Researcher: What surface does the binder cover on this HD domain-containing protein?
Target: MINRLHMAMIELYKGDAKRIQHFCKVHSYAKLIAQMENVDDKCLFIIETAALTHDIGIHTCEEKYGECGGKLQEKEGPAIAAGLLDRLGFDSEVSERVQYLIGHHHTYNNIDGIDYQILVEADFLVNICDDNLTKDAALKAYNNIFKTESGKKICQEMFGL
Starting binder: MSLSFDEFMEKMKKNPAKAREFYRLAYGKDLPDDFDPDDPYSDDGFDPDTFYGLFADEFAKLN

Modelled complex:
Amino acid sequence: MINRLHMAMIELYKGDAKRIQHFCKVHSYAKLIAQMENVDDKCLFIIETAALTHDIGIHTCEEKYGECGGKLQEKEGPAIAAGLLDRLGFDSEVSERVQYLIGHHHTYNNIDGIDYQILVEADFLVNICDDNLTKDAALKAYNNIFKTESGKKICQEMFGL
Amino acid sequence: MSLSFDEFMEKMKKNPAKAREFYRLAYGKDLPDDFDPDDPYSDDGFDPDTFYGLFADEFAKLN
Repeated sequence: MINRLHMAMIELYKGDAKRIQHFCKVHSYAKLIAQMENVDDKCLFIIETAALTHDIGIHTCEEKYGECGGKLQEKEGPAIAAGLLDRLGFDSEVSERVQYLIGHHHTYNNIDGIDYQILVEADFLVNICDDNLTKDAALKAYNNIFKTESGKKICQEMFGL
Repeated sequence: MSLSFDEFMEKMKKNPAKAREFYRLAYGKDLPDDFDPDDPYSDDGFDPDTFYGLFADEFAKLN
């Protein structure tokens, strides 16, 4: 099911190679962190699904508002993900948790659950690099965002901390 | 992290010198002169969501 979802997301974002590369990289890091943290199979499935779909609202936000800031993505993304995941035959409990994660993926106060924490960490690993942030910014993210032992280790190795 | 995104944005608006300091720390260059704190998503290259995650705890200490 994850490969079918990945292909469906690529098709949905046809022509937007940078967005496609982004959710591919976030998925790779989120899966890695989740496996190193020894989360159970259902949690891993939720994390992988959320990582691939977390930015699903971006094109709708750009069309509606001319921008795609985090609050707008959190507003628009969940319903779009619900439609896609239903069409692909995802379990309703998985879809509801993924919608919650998408609806909060730029909300960093009161992170609720290890799946949410891992998604935020994976997204930061990719964004620090892709936005060309400084090593000092990576250190700030390390101290303020990263909480899992595995996400911290990856952040340290990637950015020379 | 205690601040919501909206609370963070209010703190950032109240503390422009700190916003400039932390922008330089994160991006390695000065905050653009045409930066609009009321429409921060309009500035090319600035990501308010990333900035929130990096500095919310620092801004929580400010008035």

Modeller: It spans the target's stretch from E67 to K71, a loop bearing H106 and Y108, and a largely helical region from F124 to I145, where greasy side chains mingle with charged ones. The binder meets these mainly with its third helix and the end of its second. Every structure and outcome here is computed from modelled interfaces, not measured.

Researcher: What does D47N+T50I do to the starting binder?

Modeller: The pair is predicted to be helpful and becomes the best design so far. The binder's D47 sits near the target's D131, acid against acid, whereas neutral N47 hydrogen-bonds to it. T50 only grazes the target, while the greasier I50 rests against its F124 and N127. Both changes make chemical sense, but their contributions cannot be separated.

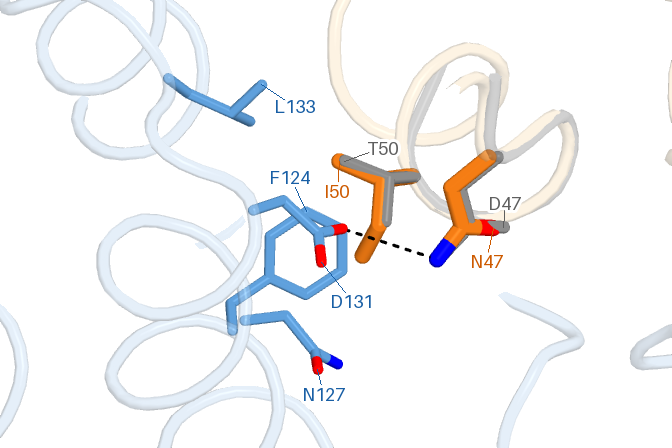
D47N+T50I near the target's F124, N127, D131 and L133, with old side chains gray, new ones orange and target residues blue. Here and below, any dashes link polar atoms that lie close in one sampled model; the description keeps to bonds found in a majority of the models.

Researcher: With those carried forward, what about S4T?

Modeller: It is predicted to be harmless, with no gain, so S4 stays. Either small hydroxyl side chain in this binder loop merely brushes the target's N109.

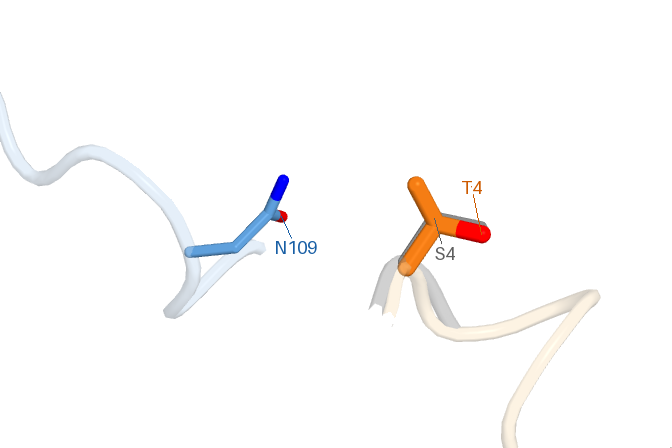
S4T beside the target's N109.

Researcher: How does Y41Q+Y52T fare?

Modeller: The calculation strongly disfavors it. The binder's loop residue Y41 lies against the target's G69, and Y52, in the third helix, against the target's Y108. Q41 only skims its patch and T52 loses steady contact. Broad rings probably cover these surfaces better, though either loss could dominate.

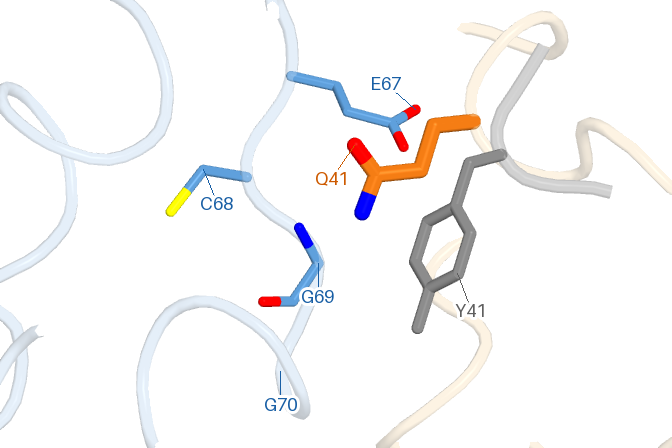
Y41Q near the target's E67, C68, G69 and G70.

Researcher: And D43L?

Modeller: Its predicted effect is positive, and it joins the best design so far. Neither side chain in this binder loop touches the target steadily. Elsewhere, the binder's D6 gains a salt bridge with the target's K71, and Y41 hydrogen-bonds to the target's G70 backbone. The benefit seems indirect, perhaps from a resettled loop or less negative charge.

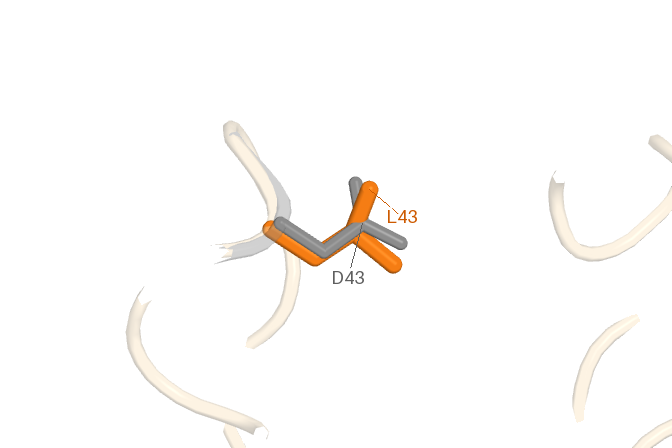
D43L, with no target residue close enough to draw.

Researcher: What happens when that design takes L25P?

Modeller: The mutation is computed to be unfavorable. Proline keeps the backbone hydrogen bond to the target's T134 but gives up leucine's contact with D136. The binder's D6 and Y41 also lose their new interactions. Proline may distort the second helix and shift the whole fit.

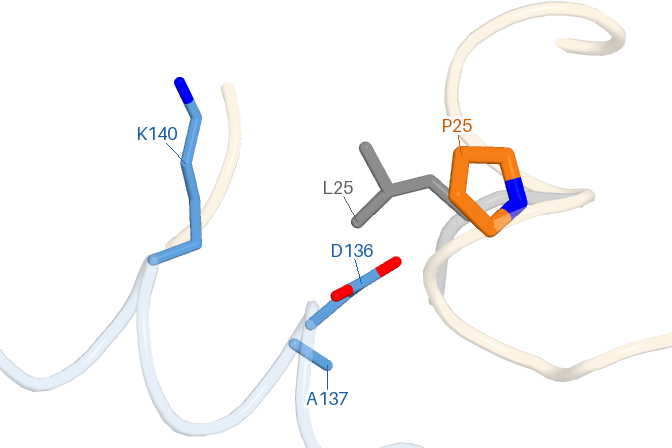
L25P near the target's D136, A137 and K140.

Researcher: What does the next round, G53P, bring?

Modeller: It is predicted to be harmful. G53, in the binder's third helix, only just reaches the target, while proline presses against its Y108, F124 and I145. Among other shifts, the binder's L54 leaves the target's A137 for F124, and Y41 loses its hydrogen bond. The added bulk may displace the helix.

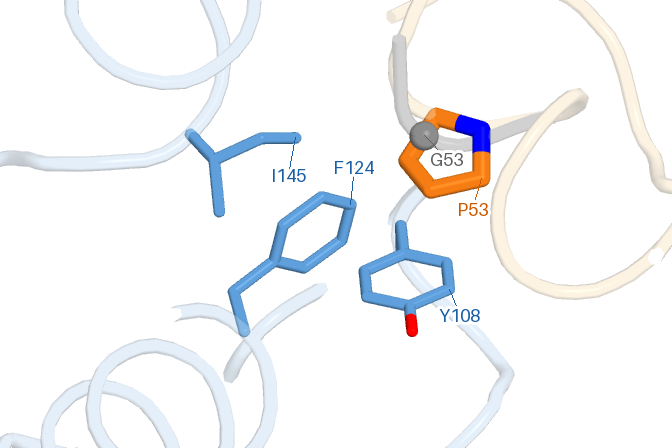
G53P among the target's Y108, F124 and I145.

Researcher: And F5D+Y27F?

Modeller: The predicted effect is strongly negative. F5, in the binder's first helix, lies along the target's K71; aspartate abandons that contact, and neighboring D6 also sits less closely against the lysine. The binder's D49 gains a hydrogen bond to the target's H106, and F27 meets the target's L133 as Y27 does. Losing the F5 ring is a plausible cause, but the missing Y27 hydroxyl could matter too.

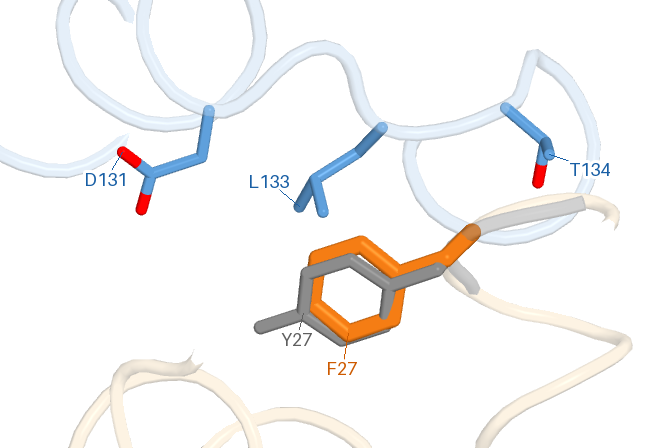
Y27F near the target's D131, L133 and T134.

Researcher: How does I50T+Y52E compare?

Modeller: It is heavily disfavored by the calculation. T50 still touches the target's F124 but not N127, and E52 gives up the ring's contact with Y108. The binder's M1 also leaves the target's Y108 and N109. New hydrogen bonds from the binder's S2 and N47 apparently cannot make up for the lost nonpolar surface.

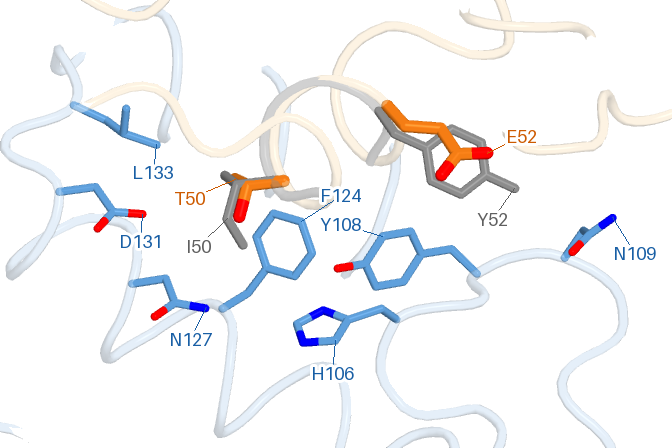
I50T+Y52E near the target's H106, Y108, F124 and N127.

Researcher: What about G53A?

Modeller: The calculation disfavors it. The methyl group reaches the target's Y108, F124 and I145, but the binder's L54 again loses A137. Alanine normally suits a helix, so crowding is a likelier explanation than helix disruption.

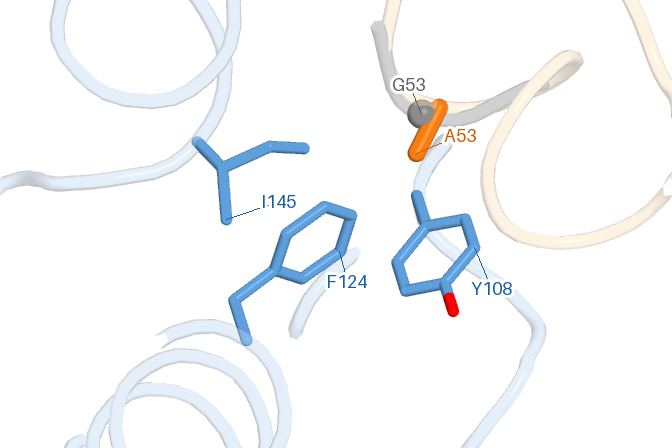
G53A among the target's Y108, F124 and I145.

Researcher: And G53Q?

Modeller: This is also computed to be unfavorable. Glutamine hydrogen-bonds to the target's Y108 and leans on F124, yet the binder's Y52 loses Y108 and L54 loses A137. All three replacements gain contacts of their own at a neighbor's expense, suggesting that glycine lets the helix seat properly.

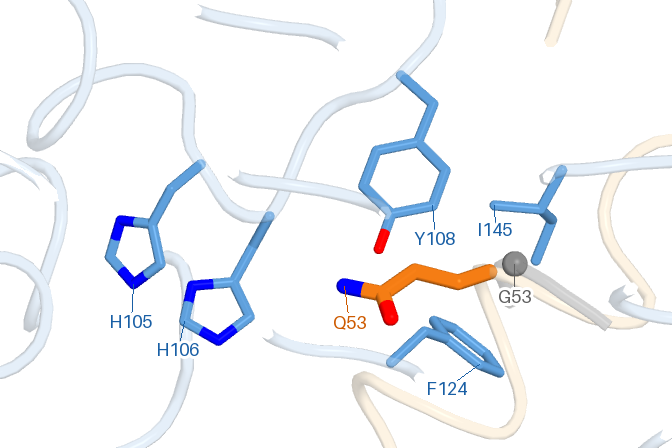
G53Q near the target's H106, Y108, F124 and I145.

Researcher: What comes of L3K+D49N?

Modeller: Their predicted effect is negative. Either residue at binder position 3 only grazes the target's N109. Like D49, N49 hydrogen-bonds to the target's G70 backbone and rests against H106. The contacts do not explain the decline, though both mutations make the binder's charge more positive.

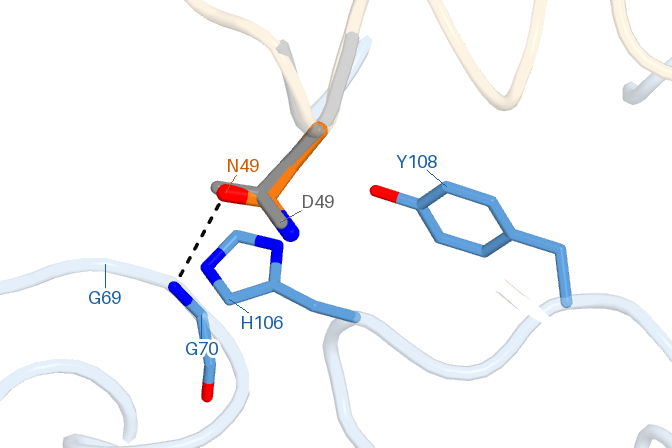
D49N near the target's G69, G70, H106 and Y108.

Researcher: How does L54Y do?

Modeller: It is predicted to be very harmful. The binder's L54 nestles among the target's A137, K140 and A141. Tyrosine keeps A141 and the backbone hydrogen bond to N144, but trades the others for F124, I128 and L133. Its long, polar-tipped ring probably fits this mostly greasy hollow poorly.

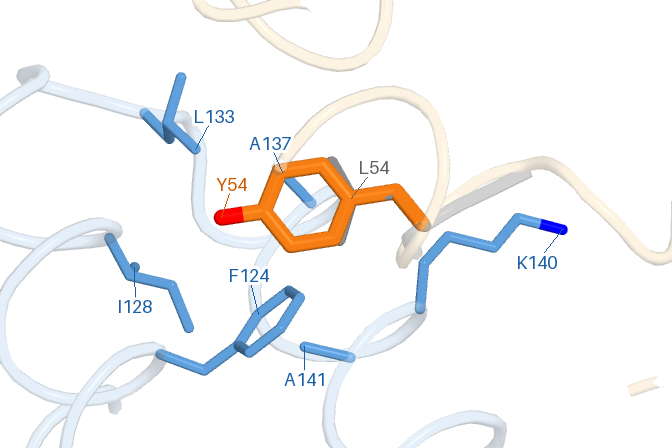
L54Y among the target's F124, I128, L133, A137, K140 and A141.

Researcher: What about A26E+G53Q?

Modeller: The calculation disfavors this strongly, more than G53Q alone. Q53 again meets the target's Y108 and F124. The binder's A26, in the second helix, hydrogen-bonds through its backbone to the target's T134; glutamate retains only part of that bonding and sets an acid against nonpolar L133 and A137. That mismatch may account for the extra penalty.

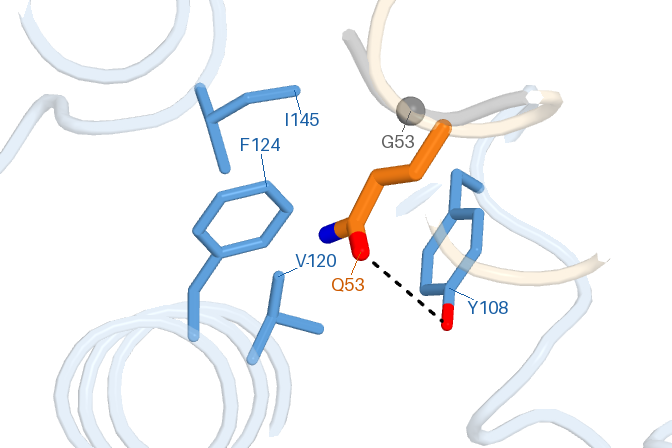
G53Q near the target's Y108, V120, F124 and I145.

Researcher: And N15H?

Modeller: The predicted effect is neutral, and N15 stays. This binder loop position makes no lasting contact with the target either way.

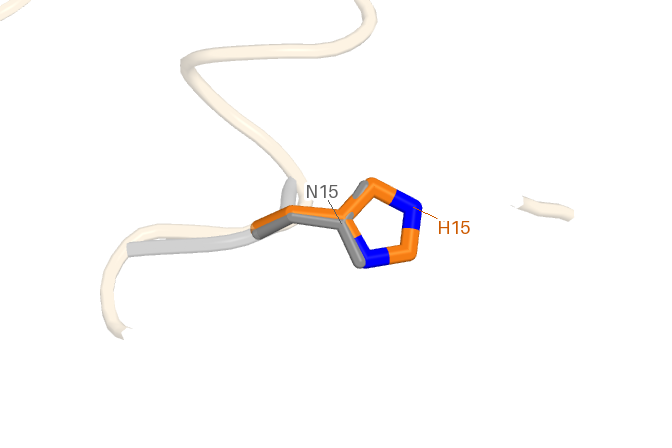
N15H, with no target residue within drawing range.

Researcher: What does L25I+L54W give?

Modeller: It is computed to be highly unfavorable. The binder's leucines normally meet the target around D136 and A141, but this variant has no reliably predicted placement, so its contacts cannot be read. An oversized ring at 54 would agree with the tyrosine result, although I25 may contribute.

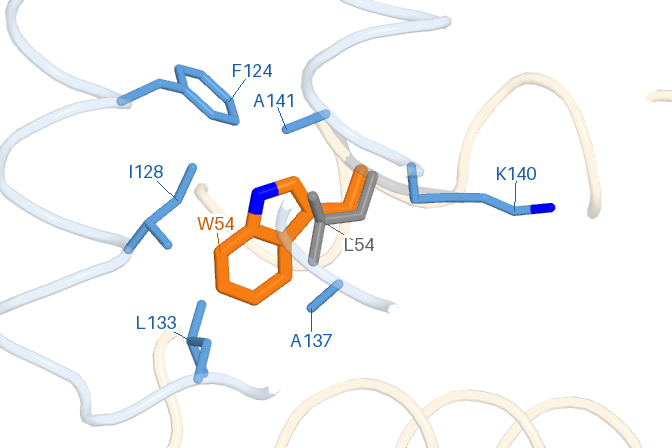
L54W near the target's F124, L133, A137 and A141.

Researcher: And D39S+I50S?

Modeller: The pair is predicted to be harmful. S39 removes a binder loop acid from beside the target's E67, which should ease repulsion. But S50 keeps only the target's F124 and loses N127, as threonine does. Shrinking I50 may outweigh any relief, though neither mutation is tested alone.

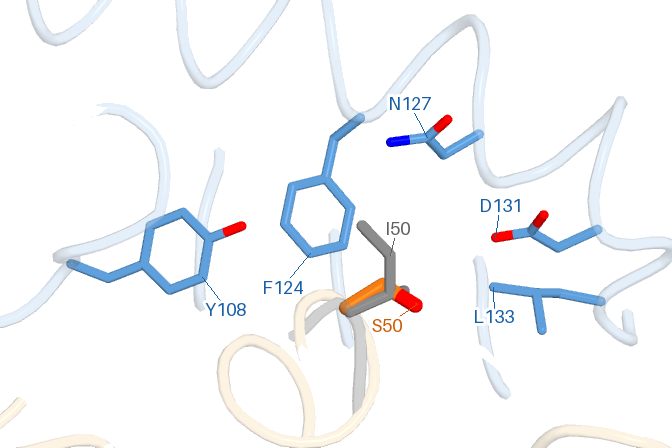
I50S near the target's F124, N127, D131 and L133.

Researcher: How does M12V fare?

Modeller: The calculation is indifferent to it, so M12 remains. Neither residue in the binder's first helix steadily touches the target. The binder's F5 loses its contact with the target's K71 at no evident cost, so that contact alone is unlikely to explain the F5D+Y27F result.

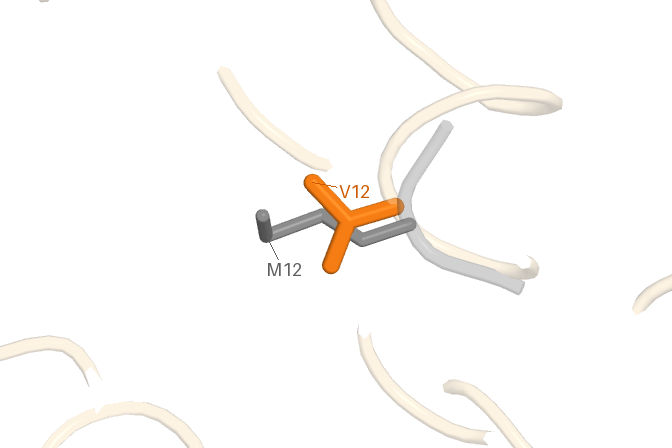
M12V, with no target residue near enough to show.

Researcher: What about Y27I+D39Y?

Modeller: Its predicted effect is sharply negative. I27 only skims the target's L133, which the binder's Y27 covers. Y39 removes the charge near the target's E67 but finds no steady partner, and the binder's Y41 loses its bond to G70. The lost ring or a disturbed loop could be responsible.

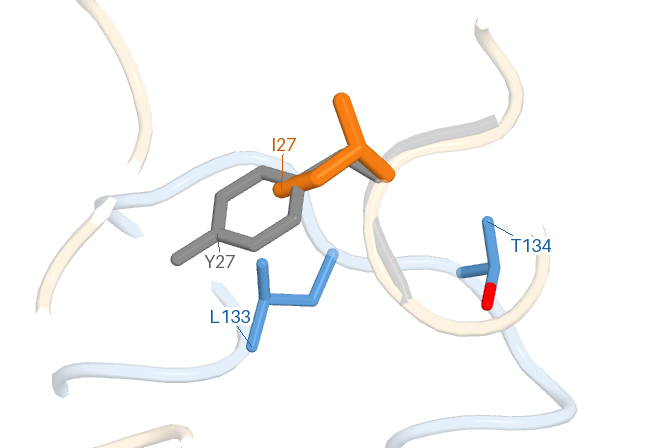
Y27I near the target's L133 and T134.

Researcher: And D6Y?

Modeller: It is predicted to be harmless but no better, so D6 stays. Tyrosine gives up the salt bridge to the target's K71 and makes no steady contact. That bridge therefore looks dispensable, and is unlikely to be why D43L helps.

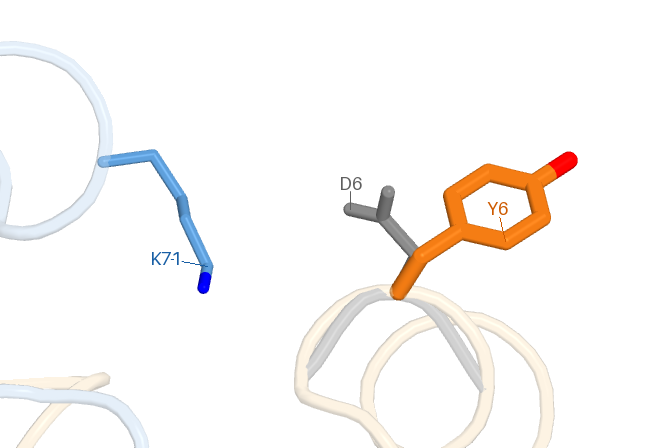
D6Y beside the target's K71.

Researcher: Which design is best overall?

Modeller: The one carrying D43L+D47N+T50I, which the calculation favors greatly over the start.
Final binder: MSLSFDEFMEKMKKNPAKAREFYRLAYGKDLPDDFDPDDPYSLDGFNPDIFYGLFADEFAKLN

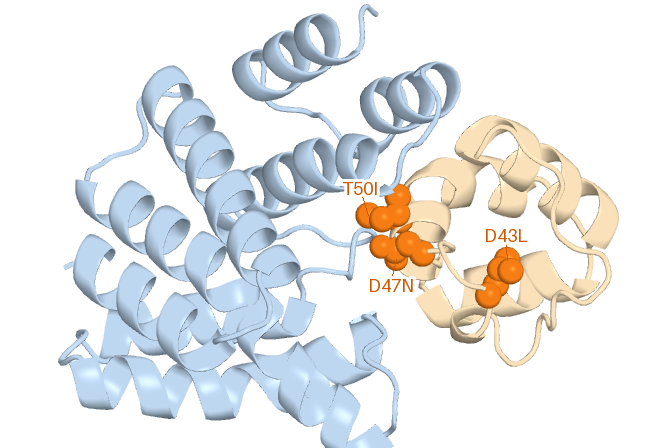
The final complex, target pale blue and binder pale orange, with D43L+D47N+T50I as orange spheres.

Researcher: So what does this target want from a binder?

Modeller: The predictions favor a closely seated third helix: isoleucine at binder position 50 against the target's F124 and N127, glycine at 53, and leucine at 54 among the target's A137, K140 and A141. The binder's F55 and E58 also meet K140, but are untested. A helical leucine at 25 and a small alanine at 26 suit the backbone bonding to the target's T134.

Mostly on evidence from paired mutations, they also favor keeping the binder's F5, D49 by the target's G70 and H106, and tyrosines at 27, 41 and 52, facing the target's L133, G69 and Y108. Leucine at 43 appears to help indirectly. Asparagine at 47 avoids an acid beside the target's D131, although its hydrogen bond comes and goes and is absent from the final model.

The predictions argue against a side chain at binder position 53, large rings at 54, proline at 25, glutamate at 26 and small polar residues at 50. Here, added contacts tend not to pay when they unseat their neighbors.